Editing a minibinder against a BPL/LPL catalytic domain-containing protein

The target is a BPL/LPL catalytic domain-containing protein from Tissierellia.

Target sequence: MIFIENNSNDIFFNLALEEYIFEKFKDDDIFMLWINSPVVVIGKHQNLIEEVNMKYCNENNIKIARRLSGGGTVFHDLGNLNYSIITNTKGDTQINFKEFLKPVYKALKNLKIDVSISNRNDLKLYDKKICGHSEFVRKKRVLHHGCILFDTDLINLKGALNVKKKKIISNSAKSVRSEVGNLKELCKLNYDILDFKKILKNEVCKLFLKNSSYELTCSDIENVNKLSKEKYSTIEWIYGQSPKSTVILDDNKNIKMDISSGKIEKVYGDENLKTLIGKYYTYNDILDKFNNSKLSIYKEKIMNML

Starting binder sequence: LSEKIMKKMMKFFLGVKEEEYEKYDPVVELYQYFEQQEGIEEAVNRKKSQLSEEEKKEFNEIIEYLSKFQ

The two are predicted to dock like this:
Amino acid sequence: MIFIENNSNDIFFNLALEEYIFEKFKDDDIFMLWINSPVVVIGKHQNLIEEVNMKYCNENNIKIARRLSGGGTVFHDLGNLNYSIITNTKGDTQINFKEFLKPVYKALKNLKIDVSISNRNDLKLYDKKICGHSEFVRKKRVLHHGCILFDTDLINLKGALNVKKKKIISNSAKSVRSEVGNLKELCKLNYDILDFKKILKNEVCKLFLKNSSYELTCSDIENVNKLSKEKYSTIEWIYGQSPKSTVILDDNKNIKMDISSGKIEKVYGDENLKTLIGKYYTYNDILDKFNNSKLSIYKEKIMNML
Amino acid sequence: LSEKIMKKMMKFFLGVKEEEYEKYDPVVELYQYFEQQEGIEEAVNRKKSQLSEEEKKEFNEIIEYLSKFQ
Repeated sequence: MIFIENNSNDIFFNLALEEYIFEKFKDDDIFMLWINSPVVVIGKHQNLIEEVNMKYCNENNIKIARRLSGGGTVFHDLGNLNYSIITNTKGDTQINFKEFLKPVYKALKNLKIDVSISNRNDLKLYDKKICGHSEFVRKKRVLHHGCILFDTDLINLKGALNVKKKKIISNSAKSVRSEVGNLKELCKLNYDILDFKKILKNEVCKLFLKNSSYELTCSDIENVNKLSKEKYSTIEWIYGQSPKSTVILDDNKNIKMDISSGKIEKVYGDENLKTLIGKYYTYNDILDKFNNSKLSIYKEKIMNML
Repeated sequence: LSEKIMKKMMKFFLGVKEEEYEKYDPVVELYQYFEQQEGIEEAVNRKKSQLSEEEKKEFNEIIEYLSKFQ
């Protein structure tokens, strides 16, 4: 197994690095641990505007990102330890979702952290979710990654993911909510996340016969920065990959907006909304447009939906 | 398992374009989609007018198969 040395806290760099190492090391088992500054990370296929409290994120300096894998929305901060395991499937290629959890599950058990696997394949301790995960599979190559709540700001987590009472119609169903907890508190650990990172690295590496470390070269960093700039940090990736939806401003008057590829595509019930067609449905862009005197009647409604 | 039906489901539920089908494992993508849902029936009901009775039957068979991974 090759461990990738990485100390970046930049979500866009770290997501680009995940894809870069997935493509670079086609035959090796890869392990990486990473920590981000505050960010909401949505799954590849999720509708951003249904999953993210954009107002809360803007007011609290929380970034919004989209990852390569499917699944649900998560919150990362400096108390959240993320892991990536990249491997090839063995022989005939039946996907075994529980097999991907085994390295981290066994490592936590060896640390006397007695986690259980839920029906949704989350890791739980004392009925609290402490680790969620998802996968991306292309042919026989698997990216398995997850986030471990070690000492995460649970107030920001709950606030950034609080999306109740949004009047949005889409094919996307609501995410199932679990009660979350932090390992540091639940296990009364007396060490910080950087110590936990070292400890977890050692326990996962023990499960493999041969281990080495890989330092990113200048060329690696240049390629990752390019991918970060041209894909993961772009509005076309973060907002534009969202499925179609409809934002309802007034159901009784049939005043609504269709969103496609993150942009307002069509408007109904008020001709003044036509000036929004072609604009991205983002917090800053929408707020500025609804300060217009002809649209100001919707400002309170839209602020409650951002 | 019908690869053709799973690709239709990726387009229908996930919005995956036909030119992008080879980028994804349909079992993994559909499983993760349904794992995160309040219920399969709610997702189908949102677009039931767009599906034939044969398509509804085919989708439900794939959905039942995927539920066995839980």

All structures here, and the effect of every edit, are computed rather than measured.

The first step makes L14F and E29K in the starting binder, our initial parent. The predicted interaction with the target suffers badly. In the parent, L14 rests against target H45 and E29 hydrogen-bonds to it, whereas the variant cannot be placed reliably. Extra bulk or the reversed charge could be responsible.

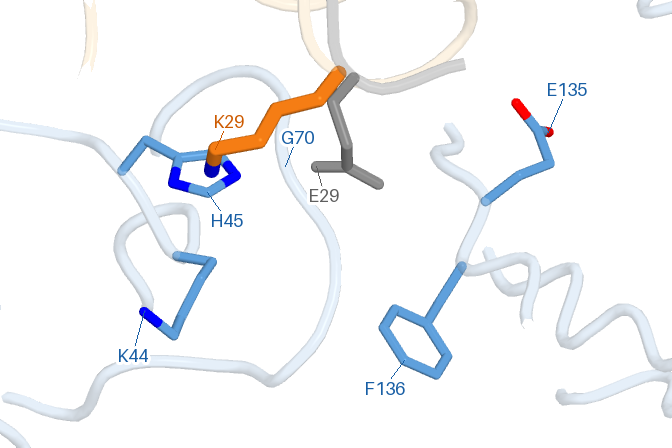
E29K near target K44 and H45, with the variant laid onto the parent's pose; the old side chain is gray, the new one orange and target residues blue. Here and below, any dashes link polar atoms that lie close in one sampled model; the description keeps to bonds found in a majority of the models.

Looking at K23W with A43F, the predicted binding verdict is unfavorable. Both positions go from grazing the target to real contact, W23 with target F136 and R138, and F43 with target N171. However, binder D25 loses its backbone hydrogen bond to target V137, so the bulky rings may displace more than they add.

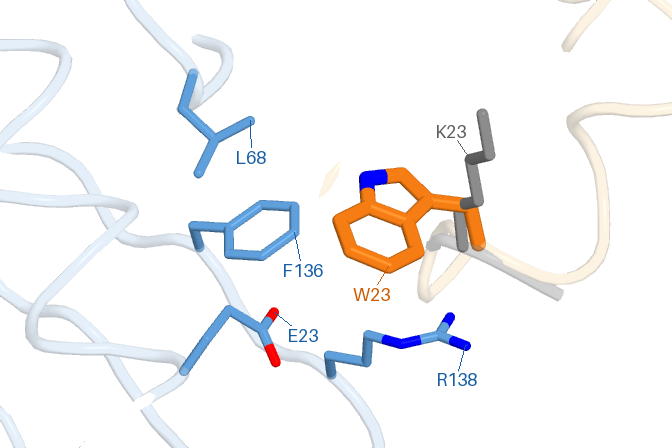
K23W with target F136 and R138.

Relative to the parent, K23L, E29M and E35R together weaken the predicted association. L23 remains peripheral, and R35 gains a salt bridge to target D122. But M29 can only lean on target H45 where glutamate formed a hydrogen bond, and binder D25 and Q32 lose hydrogen bonds to the target backbone. These losses may outweigh the new charge pair.

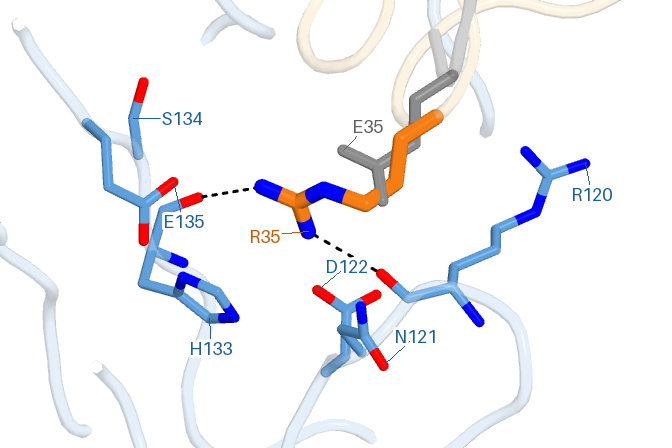
E35R with target R120, N121 and D122.

The verdict on K23E with K48L is essentially unchanged predicted binding. Position 23 only brushes target F136, V137 and R138 with either charge, and position 48 makes no lasting contact, which may explain the tolerance. The parent stays.

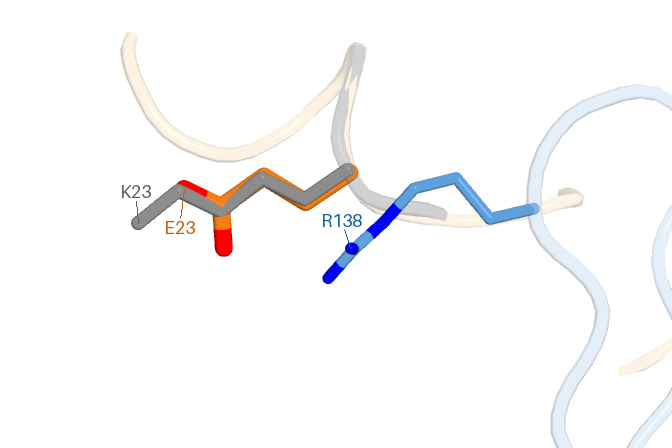
K23E beside target R138.

With L14Q, the modelled interaction suffers severely, and the binder's placement becomes uncertain. This single edit suggests that target H45 is better served by a hydrophobic neighbor than by a polar amide, though leucine may also support the binder's fold.

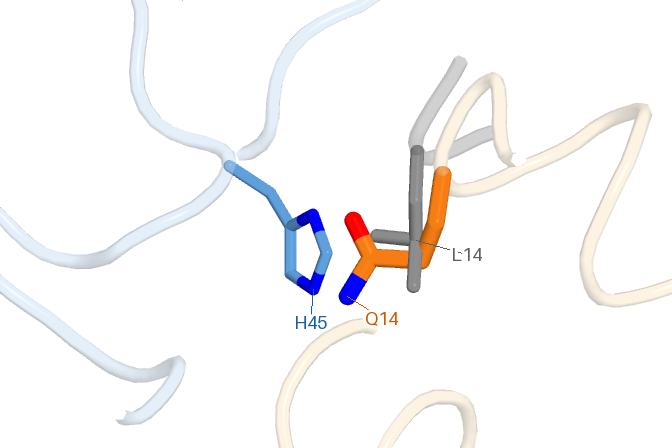
L14Q beside target H45.

For Q36E, the computed verdict is neutral. Glutamate is nearly the same shape as glutamine and lies against target G71 and G72 just as before, so the added charge seems to matter little. The edit is not kept.

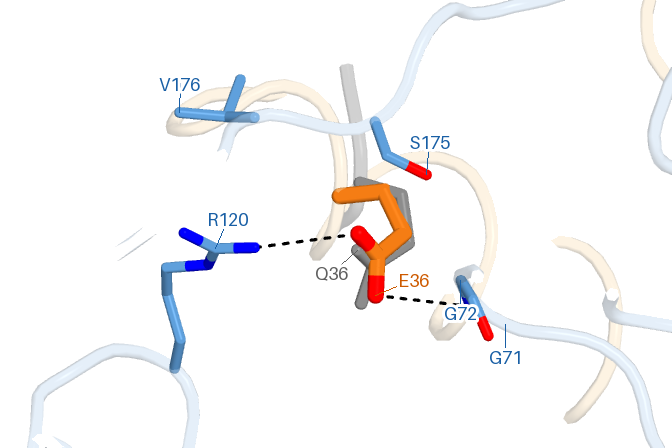
Q36E with target G71 and G72.

L14H greatly weakens the predicted association. Again no dependable arrangement emerges. A flat, polar ring appears to be a poor substitute for the branched leucine next to target H45.

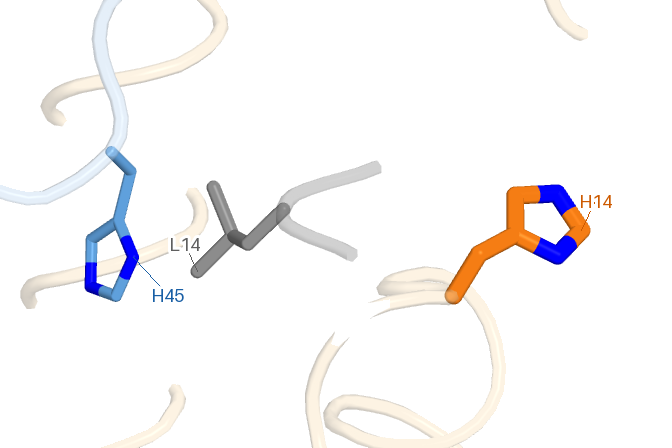
L14H near target H45, with the variant laid onto the parent's pose.

The verdict on L14N with Q70M is reduced predicted binding, with the pose in doubt. Binder Q70 only skims target N119 in the parent, so the loss of leucine is the likelier cause, in line with the other edits at position 14.

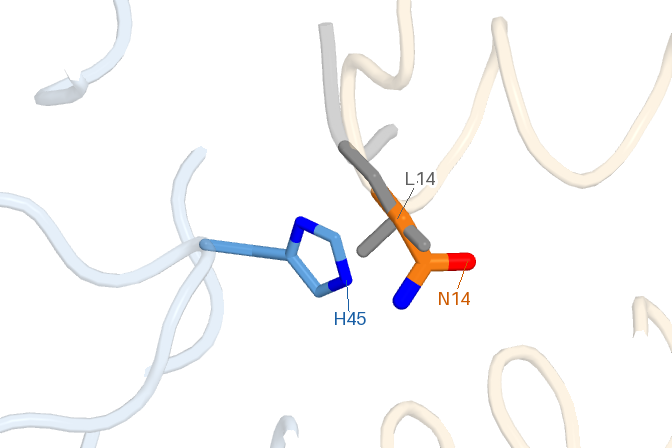
L14N beside target H45.

The modelled interaction between the target and the Q32S, E38D variant suffers. Binder Q32 reaches target S134 and hydrogen-bonds to the backbone of target E135, while the short serine touches only target G70. D38 does settle against target V176, but that probably cannot replace the lost anchor.

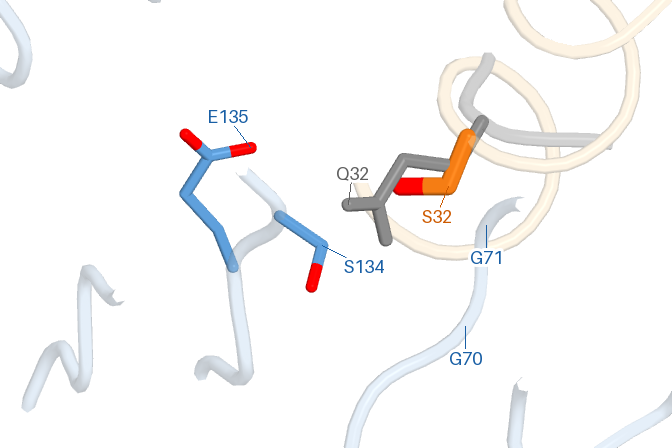
Q32S with target G70, S134 and E135.

Looking at D25L with V27W, the prediction is strongly unfavorable, and the complex has no trustworthy geometry. In the parent, D25 pairs its backbone with target V137, and V27 sits at the fringe of target F97. Leucine may disturb the loop, or tryptophan may crowd the helix that follows.

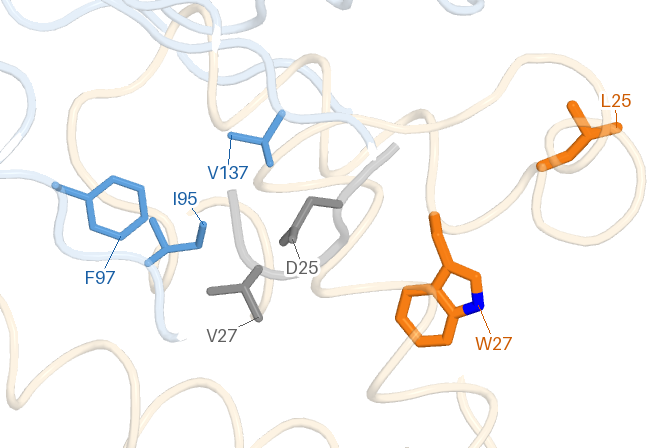
D25L and V27W near target I95, F97 and V137, with the variant laid onto the parent's pose.

V27D alone sharply weakens the predicted association and leaves the pose unresolved. Valine's slight contact with target F97 hardly explains so large an effect. Perhaps this spot needs a compact nonpolar residue, which would fit the tryptophan result too.

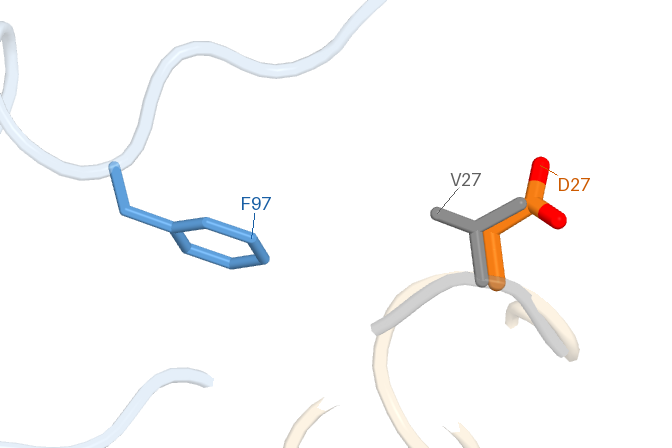
V27D beside target F97.

The verdict on E35F is improved predicted binding, and the variant becomes the parent. The contacts do not readily explain it: glutamate hydrogen-bonds with target R120 and N121, whereas phenylalanine merely grazes R120. Nearby, binder Q37 now meets target G71 and binder E38 meets target R120, so the gain may come from a local resettling.

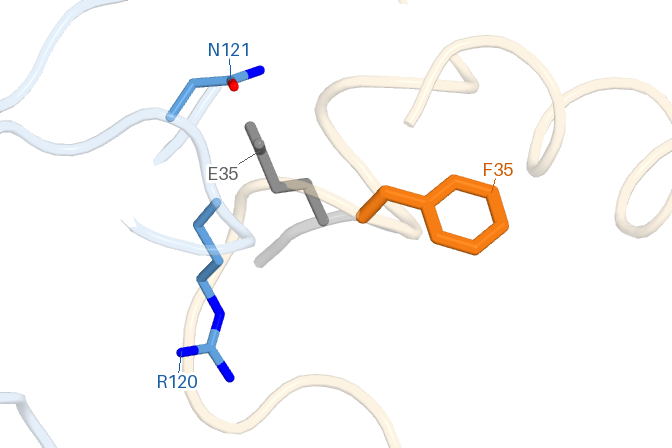
E35F with target R120 and N121.

With K23L and D25N added, the predicted interaction benefits, and both edits carry forward. N25 restores the backbone hydrogen bond to target V137, which had lapsed in the E35F parent, while L23 stays at the margin. Since this bond uses main-chain atoms, asparagine may help by shaping the loop, though neither edit is tested alone.

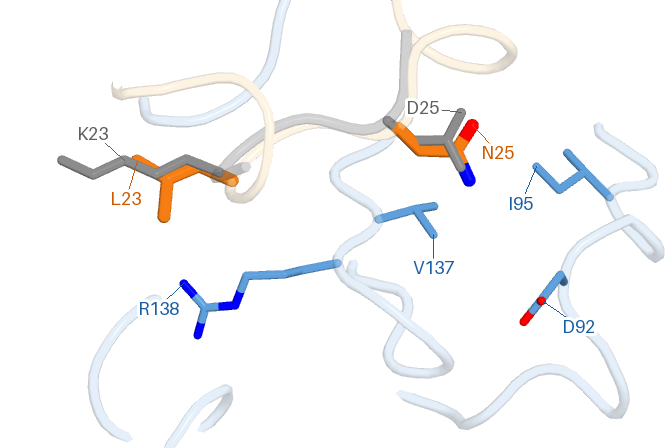
D25N and K23L with target I95, V137 and R138.

For L23V, N25H and V28T together, the computed verdict is neutral, so the parent stays. V23 gains contact with target F136, H25 loses the backbone bond to target V137, and the more polar T28 no longer touches target I95 or F97. Gains and losses may cancel.

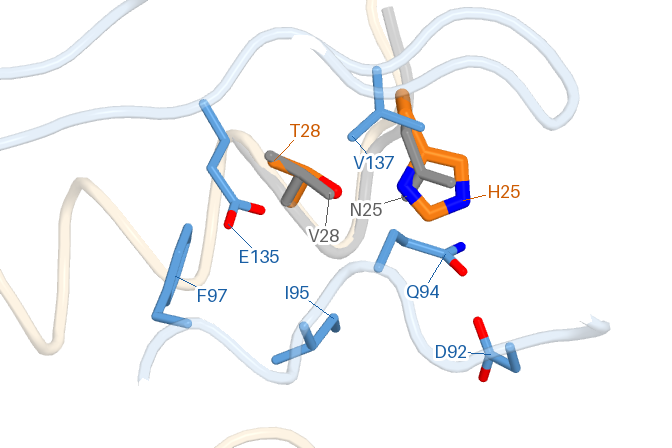
V28T and N25H with target I95, F97, E135 and V137.

Relative to the parent, Q37M, I40P and K47F strengthen the predicted association, and all three are kept. Where Q37 touches only target G71, M37 nestles among target Q46, G71, G72, A173 and K174. A flexible, nonpolar side chain plausibly suits this glycine-lined space. Position 40 shifts from target A173 to N171, and F47 gives up lysine's hydrogen bond to target N171, which binder F12 now engages.

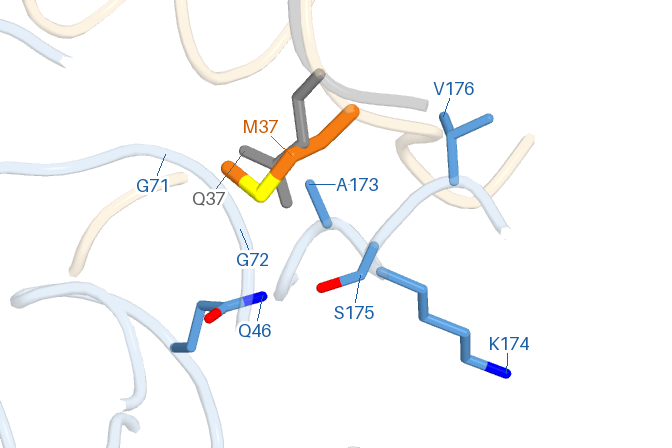
Q37M with target Q46, G71, G72, A173 and K174.

The verdict on the reversal P40I is about the same predicted binding, and P40 stays. Isoleucine returns to target A173, and binder M37 loses touch with target G72. Proline thus seems dispensable, which points to M37 or F47 for the previous gain, with the contacts favoring M37.

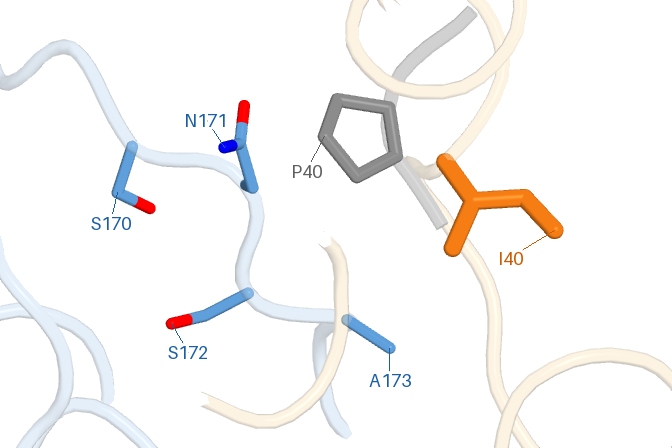
P40I with target N171 and A173.

The modelled interaction suffers with F12L, L23M and Y31L. L12 still touches target N171 but loses its backbone hydrogen bond there, and M23 remains marginal. L31 keeps contact with target F97 but lacks the hydroxyl that bonds to target N121. Either lost bond could contribute, and the parent stays.

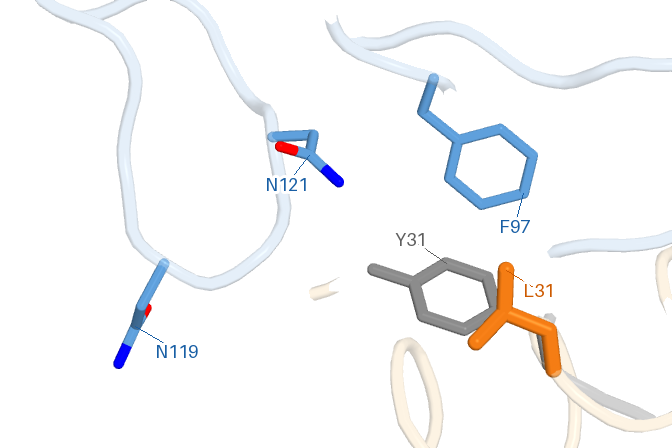
Y31L with target F97 and N121.

The best design overall carries K23L, D25N, E35F, Q37M, I40P and K47F. Its predicted binding is far better than that of the start, and its interface is modelled with confidence.

Final binder sequence: LSEKIMKKMMKFFLGVKEEEYELYNPVVELYQYFFQMEGPEEAVNRFKSQLSEEEKKEFNEIIEYLSKFQ

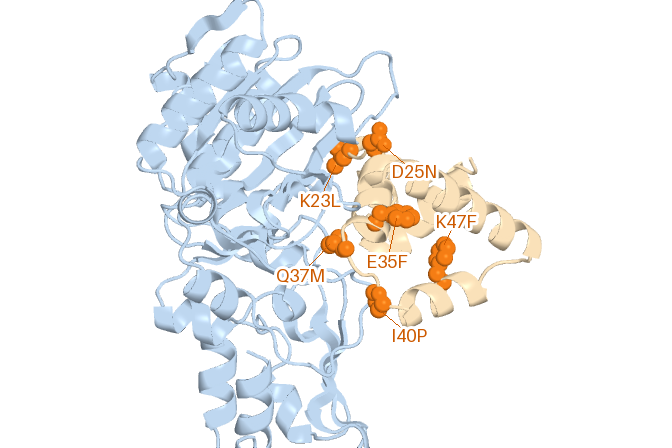
The final complex, with the target pale blue, the binder pale orange and side chains that differ from the start as orange spheres.

The predictions favor a binder that meets target H45 with leucine at position 14, supported by Y24 and a hydrogen-bonding E29. Along the target strand from E135 to V137, they favor backbone hydrogen bonds from binder N25 and the long polar Q32. Target F97 is covered by binder V28, Y31 and F69, with the tyrosine also bonding to target N121. Methionine at binder position 37 suits the space by target G71 and G72, while binder F12, Y33, E38 and R46 hold the target loop from S170 to V176. Phenylalanine is preferred to glutamate at binder position 35, for unclear reasons.

Binder positions 23, 36, 40 and 48 appear more forgiving. The predictions argue against polar replacements for L14 and an acid at position 27. Less certainly, because these edits come in groups, they also argue against shortening Q32 and against adding bulk or charge pairs at the expense of hydrogen bonds to the target backbone.